# Tuning a minibinder against an LTXXQ motif family protein

The target is an LTXXQ motif family protein from Cryptobacteroides, or possibly one domain of it: MKRFFMSAAVMLLAAMAVANAQPHHRCGQDWRDRVRSERVAFLTAEMNLTPAEAEDFWPVYNRIQQERRDAQKEIMEAYKSLEALVDEGVSGKAMSEATDRYLAAIGQKNKVCGKGYEELMKVLPPDKVAKMFVAEERFRRDQIHRLHHDDGPVPARPGHHRHWR

The starting design is a 77-residue, four-helix minibinder: FSFEIVQALGELIDALYDWVSSDDPDEGYAMLAFAVDQVKDKVEDDEDAQRILAQFQKVVDSNDIDDAEELLRKIAR

Predicted starting complex, target first:
Amino acid sequence: MKRFFMSAAVMLLAAMAVANAQPHHRCGQDWRDRVRSERVAFLTAEMNLTPAEAEDFWPVYNRIQQERRDAQKEIMEAYKSLEALVDEGVSGKAMSEATDRYLAAIGQKNKVCGKGYEELMKVLPPDKVAKMFVAEERFRRDQIHRLHHDDGPVPARPGHHRHWR
Amino acid sequence: FSFEIVQALGELIDALYDWVSSDDPDEGYAMLAFAVDQVKDKVEDDEDAQRILAQFQKVVDSNDIDDAEELLRKIAR
């Protein structure tokens, strides 16, 4: 998996990587940079991060996000193993072990959030960590609202900012 | 949208982004398809959330990375 550190140098390398097309990657590599840049800009503004704080924050934040992705993958793998046993009518110890693996995977994802808070508190004051959690929720809601278009033809204003709720 | 629905739809967005970004497209597709299946029951009573889920379901049904990228463009500005 490629690292995606957010810096000006990383942004330039991503642009060159688009020009050189990696195996299995689409020509749309610039949209990845846009999504990443939008999150960086939004959180930086909401948290009022100084440049020094940003240098300490982003490596920790990005590692936490990778750990969340890894935990989600284990949930899927554990669920699929459990599902296969259920569908085959298997029972007994194998079923119990698959159930335990699935529950442990769910628990591990929850632990990643707690570990993340502890790590962030080492590099930021508590008020900025609190702002980060609020900013993440607001960013997520904004992404969801961009997908919501049930008002029929919204008056031709793509990217319309709506106050959800 | 409730907190639970926001979390559920957020998982779809995360899975979509991860698929398009992944060096392993079969794993990325599997992760999105799994997320879509897990979310169906959580949004069963919310028509607006169901319309959003349907956009992800369409991408899963096509298994076409270009459709996934098109959906992501709605999210990105």

The site is mostly helical. It offers the binder hydrophobic side chains, including Trp31, Met76, Ile144 and Leu147, among many charged ones. All structures and binding outcomes here are computed predictions, with no measured affinities behind them. Each trial alters the best design so far, called the template.

## Trial 1: Val20Tyr and Ile65Gln

Against the template, the predicted outcome for Val20Tyr with Ile65Gln is a wash. In helix 1, Val20 packs against target Trp31, whereas the larger tyrosine meets target Gly28. Position 65, in helix 4, makes no lasting contact either way. The binder shifts, and its Arg73 and Ala76 reach target Trp31, perhaps compensating. The template stays.

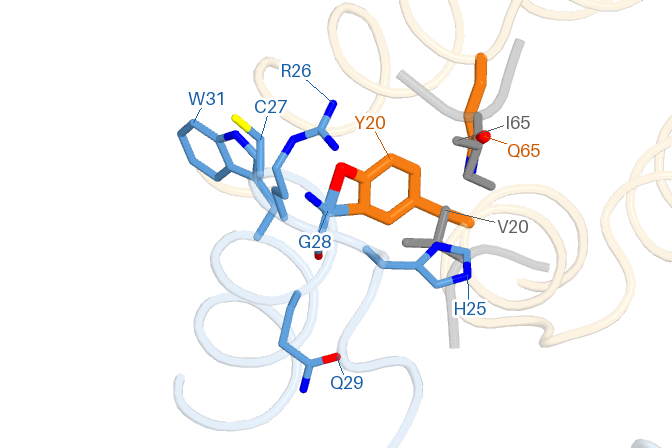
Val20Tyr and Ile65Gln near target Gly28 and Trp31, with old side chains gray, new ones orange and target residues blue. Throughout, dashed lines are the polar contacts of just the one model drawn; some don't hold up in repeat predictions, and the text doesn't count them.

## Trial 2: Leu9Ala

When Leu9Ala is introduced, the modelled complex is about as tight as before. Alanine still touches target Ile144 as the binder repositions, suggesting that this helix 1 position does not need leucine's bulk. The template is unchanged.

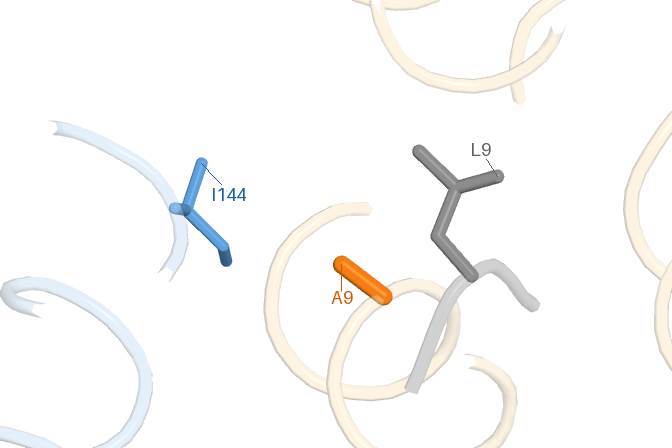
Leu9Ala beside target Ile144.

## Trial 3: Lys74Arg and Ala76Tyr

The variant with Lys74Arg and Ala76Tyr is predicted to bind better. Position 74, in helix 4, rests on target Leu147 with either side chain. In the terminal loop, Ala76 only grazes the target, while tyrosine lies against target Val35, Phe139 and Gln143 and hydrogen-bonds to that glutamine. Filling this space plausibly helps, though the two substitutions cannot be credited separately. This becomes the template.

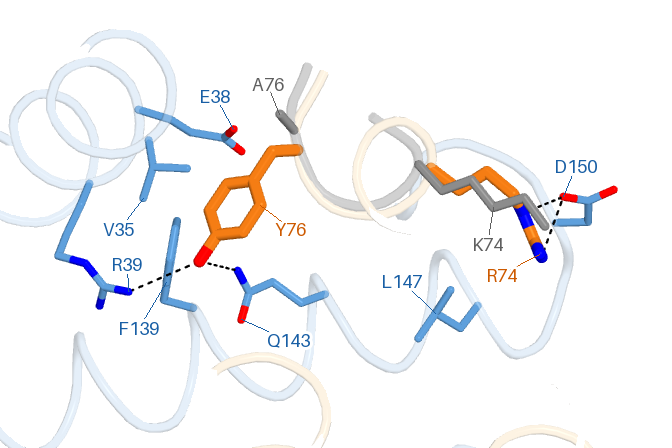
Lys74Arg and Ala76Tyr with target Val35, Phe139, Gln143 and Leu147.

## Trial 4: Arg77Asp

Relative to the template, Arg77Asp brings a computed loss. The binder's final arginine makes a backbone hydrogen bond with target Arg34 but sits near the like-charged target Arg146. Aspartate forms a salt bridge with target Arg34, which looks favorable on paper. Binder Tyr76 leaves target Phe139, however, so disturbed packing may outweigh the new charge pair. Arg77 stays.

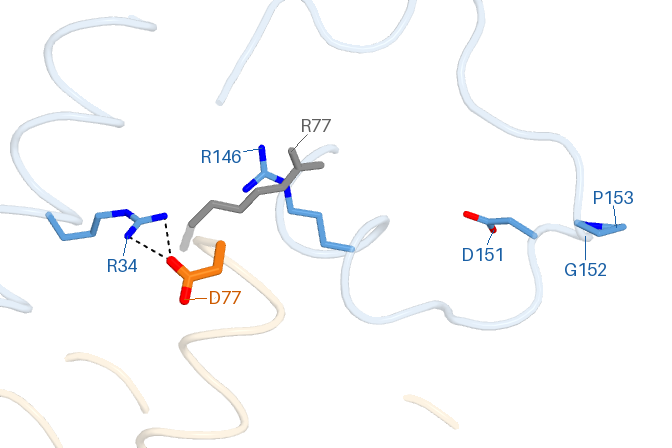
Arg77Asp with target Arg34 and Arg146.

## Trial 5: Asp48His and Ile52Thr

With Asp48His and Ile52Thr, the predicted complex is weaker. Both sit in helix 3. Histidine still touches target His148 but lacks aspartate's hydrogen bond to it. Threonine, smaller and more polar than isoleucine, keeps target Leu147 but loses His148. Either change could be responsible, and neither is kept.

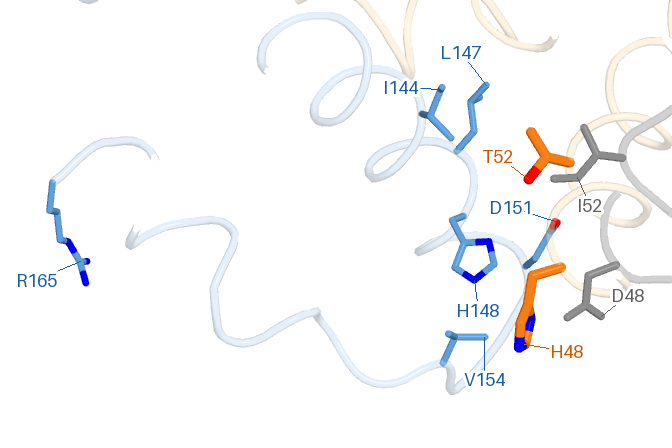
Asp48His and Ile52Thr near target Leu147 and His148.

## Trial 6: Glu11Pro and Arg73Lys

The variant carrying Glu11Pro and Arg73Lys is expected to bind worse. Glu11 only brushes target Lys109, and proline makes no stable contact. Lys73 packs on target Trp31 as arginine does, but binder Glu69 loses its hydrogen bond to that ring. Proline may also strain helix 1, since it lacks a backbone amide hydrogen. Both are dropped.

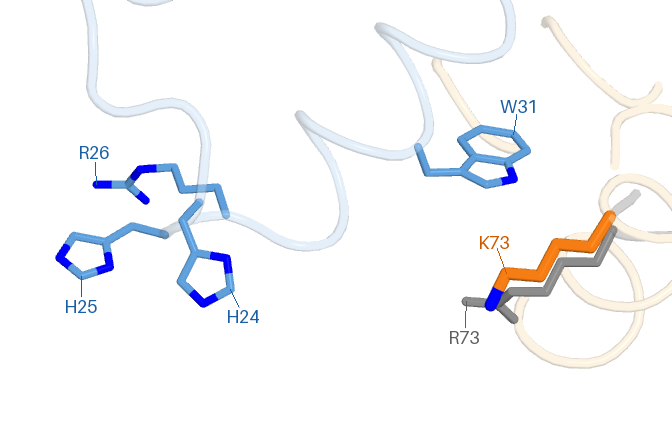
Arg73Lys beside target Trp31.

## Trial 7: Leu9Asn

The modelled result for Leu9Asn is essentially a tie with the template. Asparagine, like leucine and alanine, touches target Ile144, so this position seems to tolerate polarity as well as reduced size. Leu9 remains.

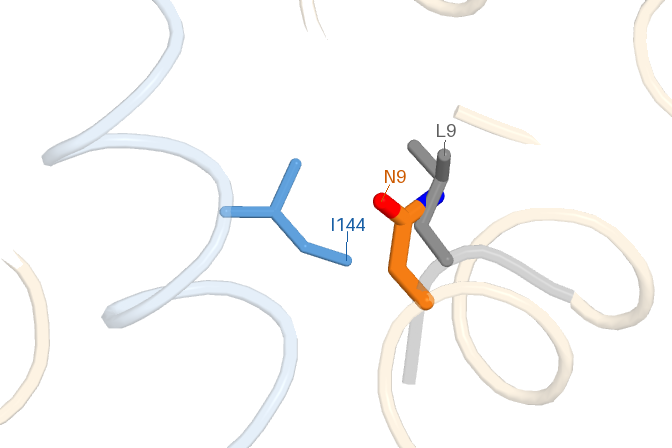
Leu9Asn beside target Ile144.

## Trial 8: Phe34Met

Introducing Phe34Met makes the predicted complex tighter. In helix 2, phenylalanine lies against target Met76 and Tyr79. Methionine keeps the first and exchanges the second for target Glu77 and Lys80. Its flexible chain may follow this surface better than a rigid ring does. Binder Asp18 also gains a salt bridge with target Arg69, although some other contacts lapse. Met34 joins the template.

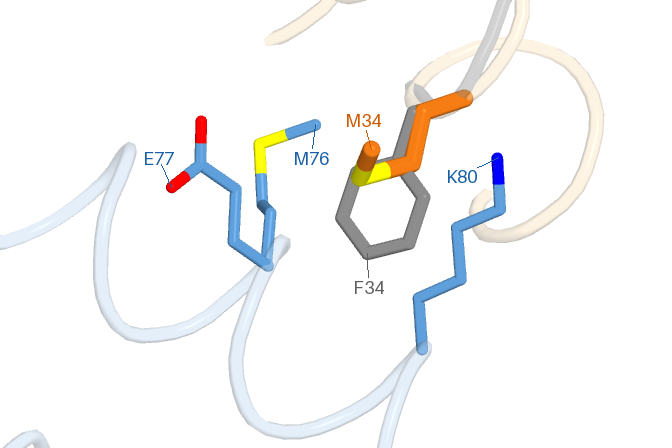
Phe34Met with target Met76, Glu77 and Lys80, the old binder overlaid on the new pose.

## Trial 9: Tyr76Val

The Tyr76Val variant is computed to bind worse. Valine touches target Arg34 but gives up tyrosine's packing on target Val35, Phe139 and Gln143, along with its hydrogen bond. In this template, the smaller side chain apparently fails to replace what is lost. Tyr76 stays.

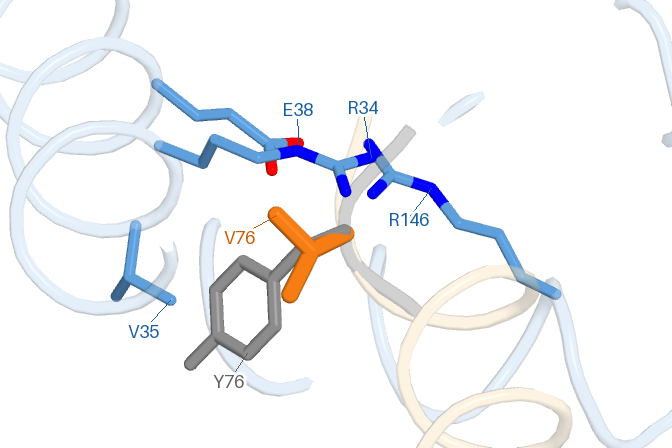
Tyr76Val near target Arg34 and Val35, the old binder overlaid on the new pose.

## Trial 10: Glu11Asp

Compared with the template, Glu11Asp is a predicted loss. Glu11 now hydrogen-bonds to target Gln72, and aspartate makes no persistent contact. It keeps the charge but is one carbon shorter, so reach probably matters here. Glutamate is retained.

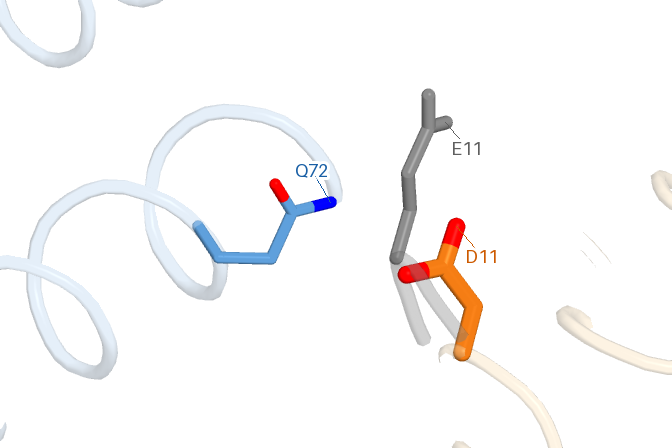
Glu11Asp near target Gln72.

## Trial 11: Asp23Gly and Met34Phe

When Asp23Gly and Met34Phe are introduced, the modelled complex weakens. Glycine removes a loop residue's faint contact with target Arg32. Phenylalanine returns to target Met76 and Tyr79, leaving Glu77 and Lys80, and the binder shifts. This agrees with trial 8, though glycine's flexibility could contribute. The template stands.

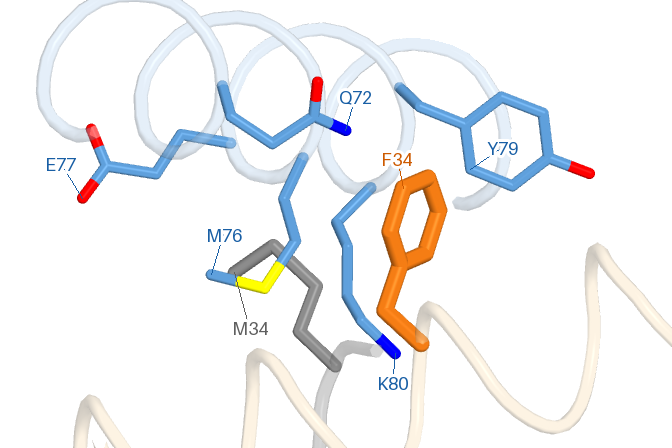
Met34Phe with target Met76, Glu77, Tyr79 and Lys80.

## Trial 12: Leu72Met and Tyr76Val

With Leu72Met and Tyr76Val, the interface is predicted to bind better. Met72, in helix 4, packs on target Trp31 as leucine does. Val76 again surrenders tyrosine's contacts, but now touches target Trp31 as well as Arg34. Because Tyr76Val alone loses on this same template, Met72 makes the difference, perhaps by letting both side chains settle around the tryptophan. Its value without Val76 is untested. Both are carried forward.

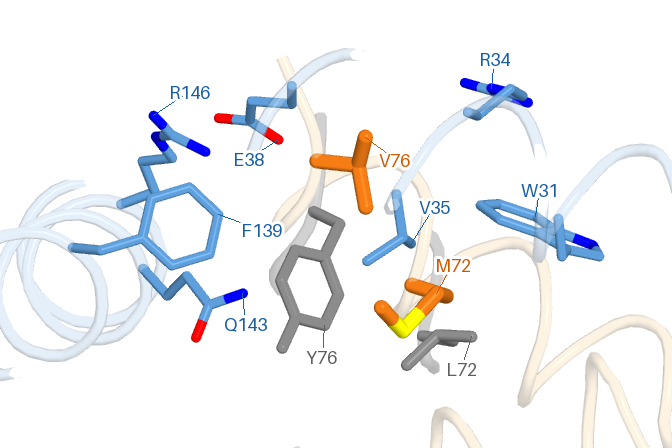
Leu72Met and Tyr76Val near target Trp31 and Arg34.

## Trial 13: Trp19Gln

The computed outcome for Trp19Gln is a large loss against the template. Trp19, in helix 1, makes a backbone hydrogen bond with target Arg26, while glutamine has no lasting contact. The binder moves, and its Asp18 loses salt bridges to target Arg69 and Lys73. The bulky ring may support the binder's shape or orientation. Trp19 stays.

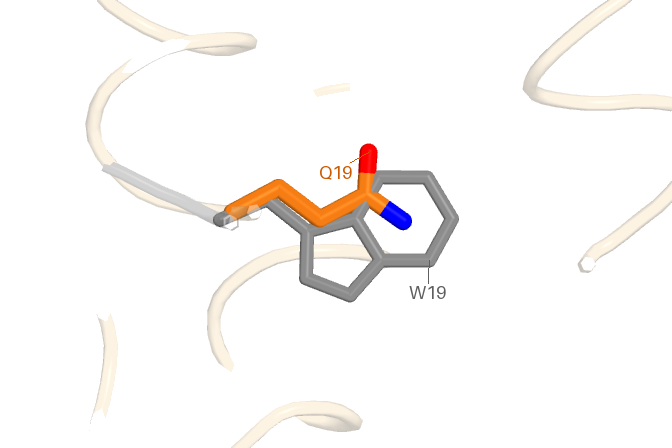
Trp19Gln, with the old binder overlaid on the new pose and no target residue close enough to draw.

## Trial 14: Ile52Ala

With Ile52Ala, the complex is expected to be weaker. Isoleucine covers target Leu147 and His148, and alanine holds neither. Together with trial 5, this suggests that the patch needs a substantial hydrophobic partner. The template is unchanged.

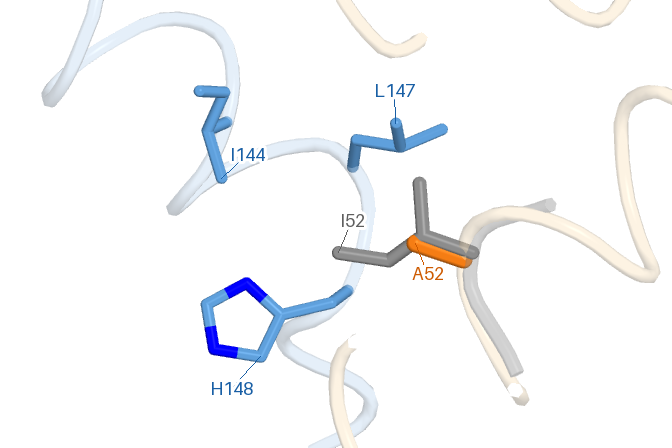
Ile52Ala near target Leu147 and His148.

## Trial 15: Arg73Leu and Arg77Glu

The variant with Arg73Leu and Arg77Glu is predicted to bind far worse. Leucine preserves packing on target Trp31, but binder Glu69 loses its hydrogen bond there. Glu77 forms a salt bridge with target Arg34, at the cost of arginine's packing on target Arg146 and backbone hydrogen bond with target Glu38. The blame cannot be divided, but an acid at position 77 again accompanies a loss. Both are discarded.

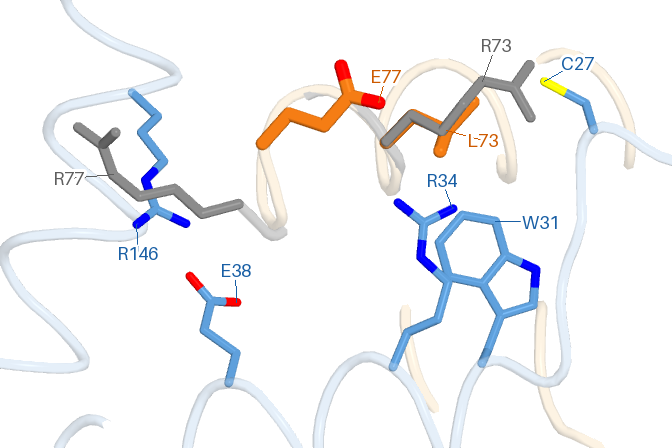
Arg73Leu and Arg77Glu with target Trp31, Arg34, Glu38 and Arg146.

## The final design

The best design comes from trial 12 and carries Phe34Met, Leu72Met, Lys74Arg and Ala76Val. It is predicted to bind far better than the start, with a confidently modelled interface.

Final sequence: FSFEIVQALGELIDALYDWVSSDDPDEGYAMLAMAVDQVKDKVEDDEDAQRILAQFQKVVDSNDIDDAEELMRRIVR

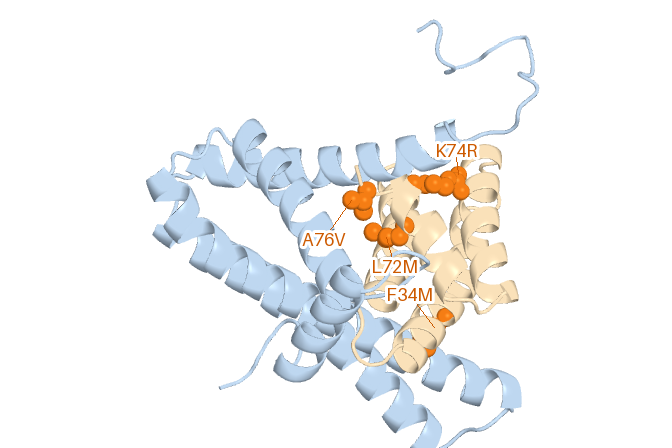
The final complex, with the target pale blue, the binder pale orange and side chains that differ from the start as orange spheres.

## What this target wants

The predictions favor nonpolar packing on three patches: binder Met72 and Val76 together on target Trp31, flexible Met34 on target Met76, and bulky Ile52 on target Leu147 and His148. They also favor keeping binder Trp19, a long glutamate at position 11, and arginines at 73 and 77, though position 73 is never varied alone.

In the final model, binder Asp14, Asp18, Asp23 and Glu69 pair with basic target residues, Asp48 hydrogen-bonds to target His148, and Arg74 pairs with target Asp150. Binder position 9 appears permissive.

The predictions argue against shrinking binder positions 11, 19 or 52, restoring phenylalanine at 34, or using Val76 without Met72. They also disfavor an acid at 77, even though it forms a salt bridge.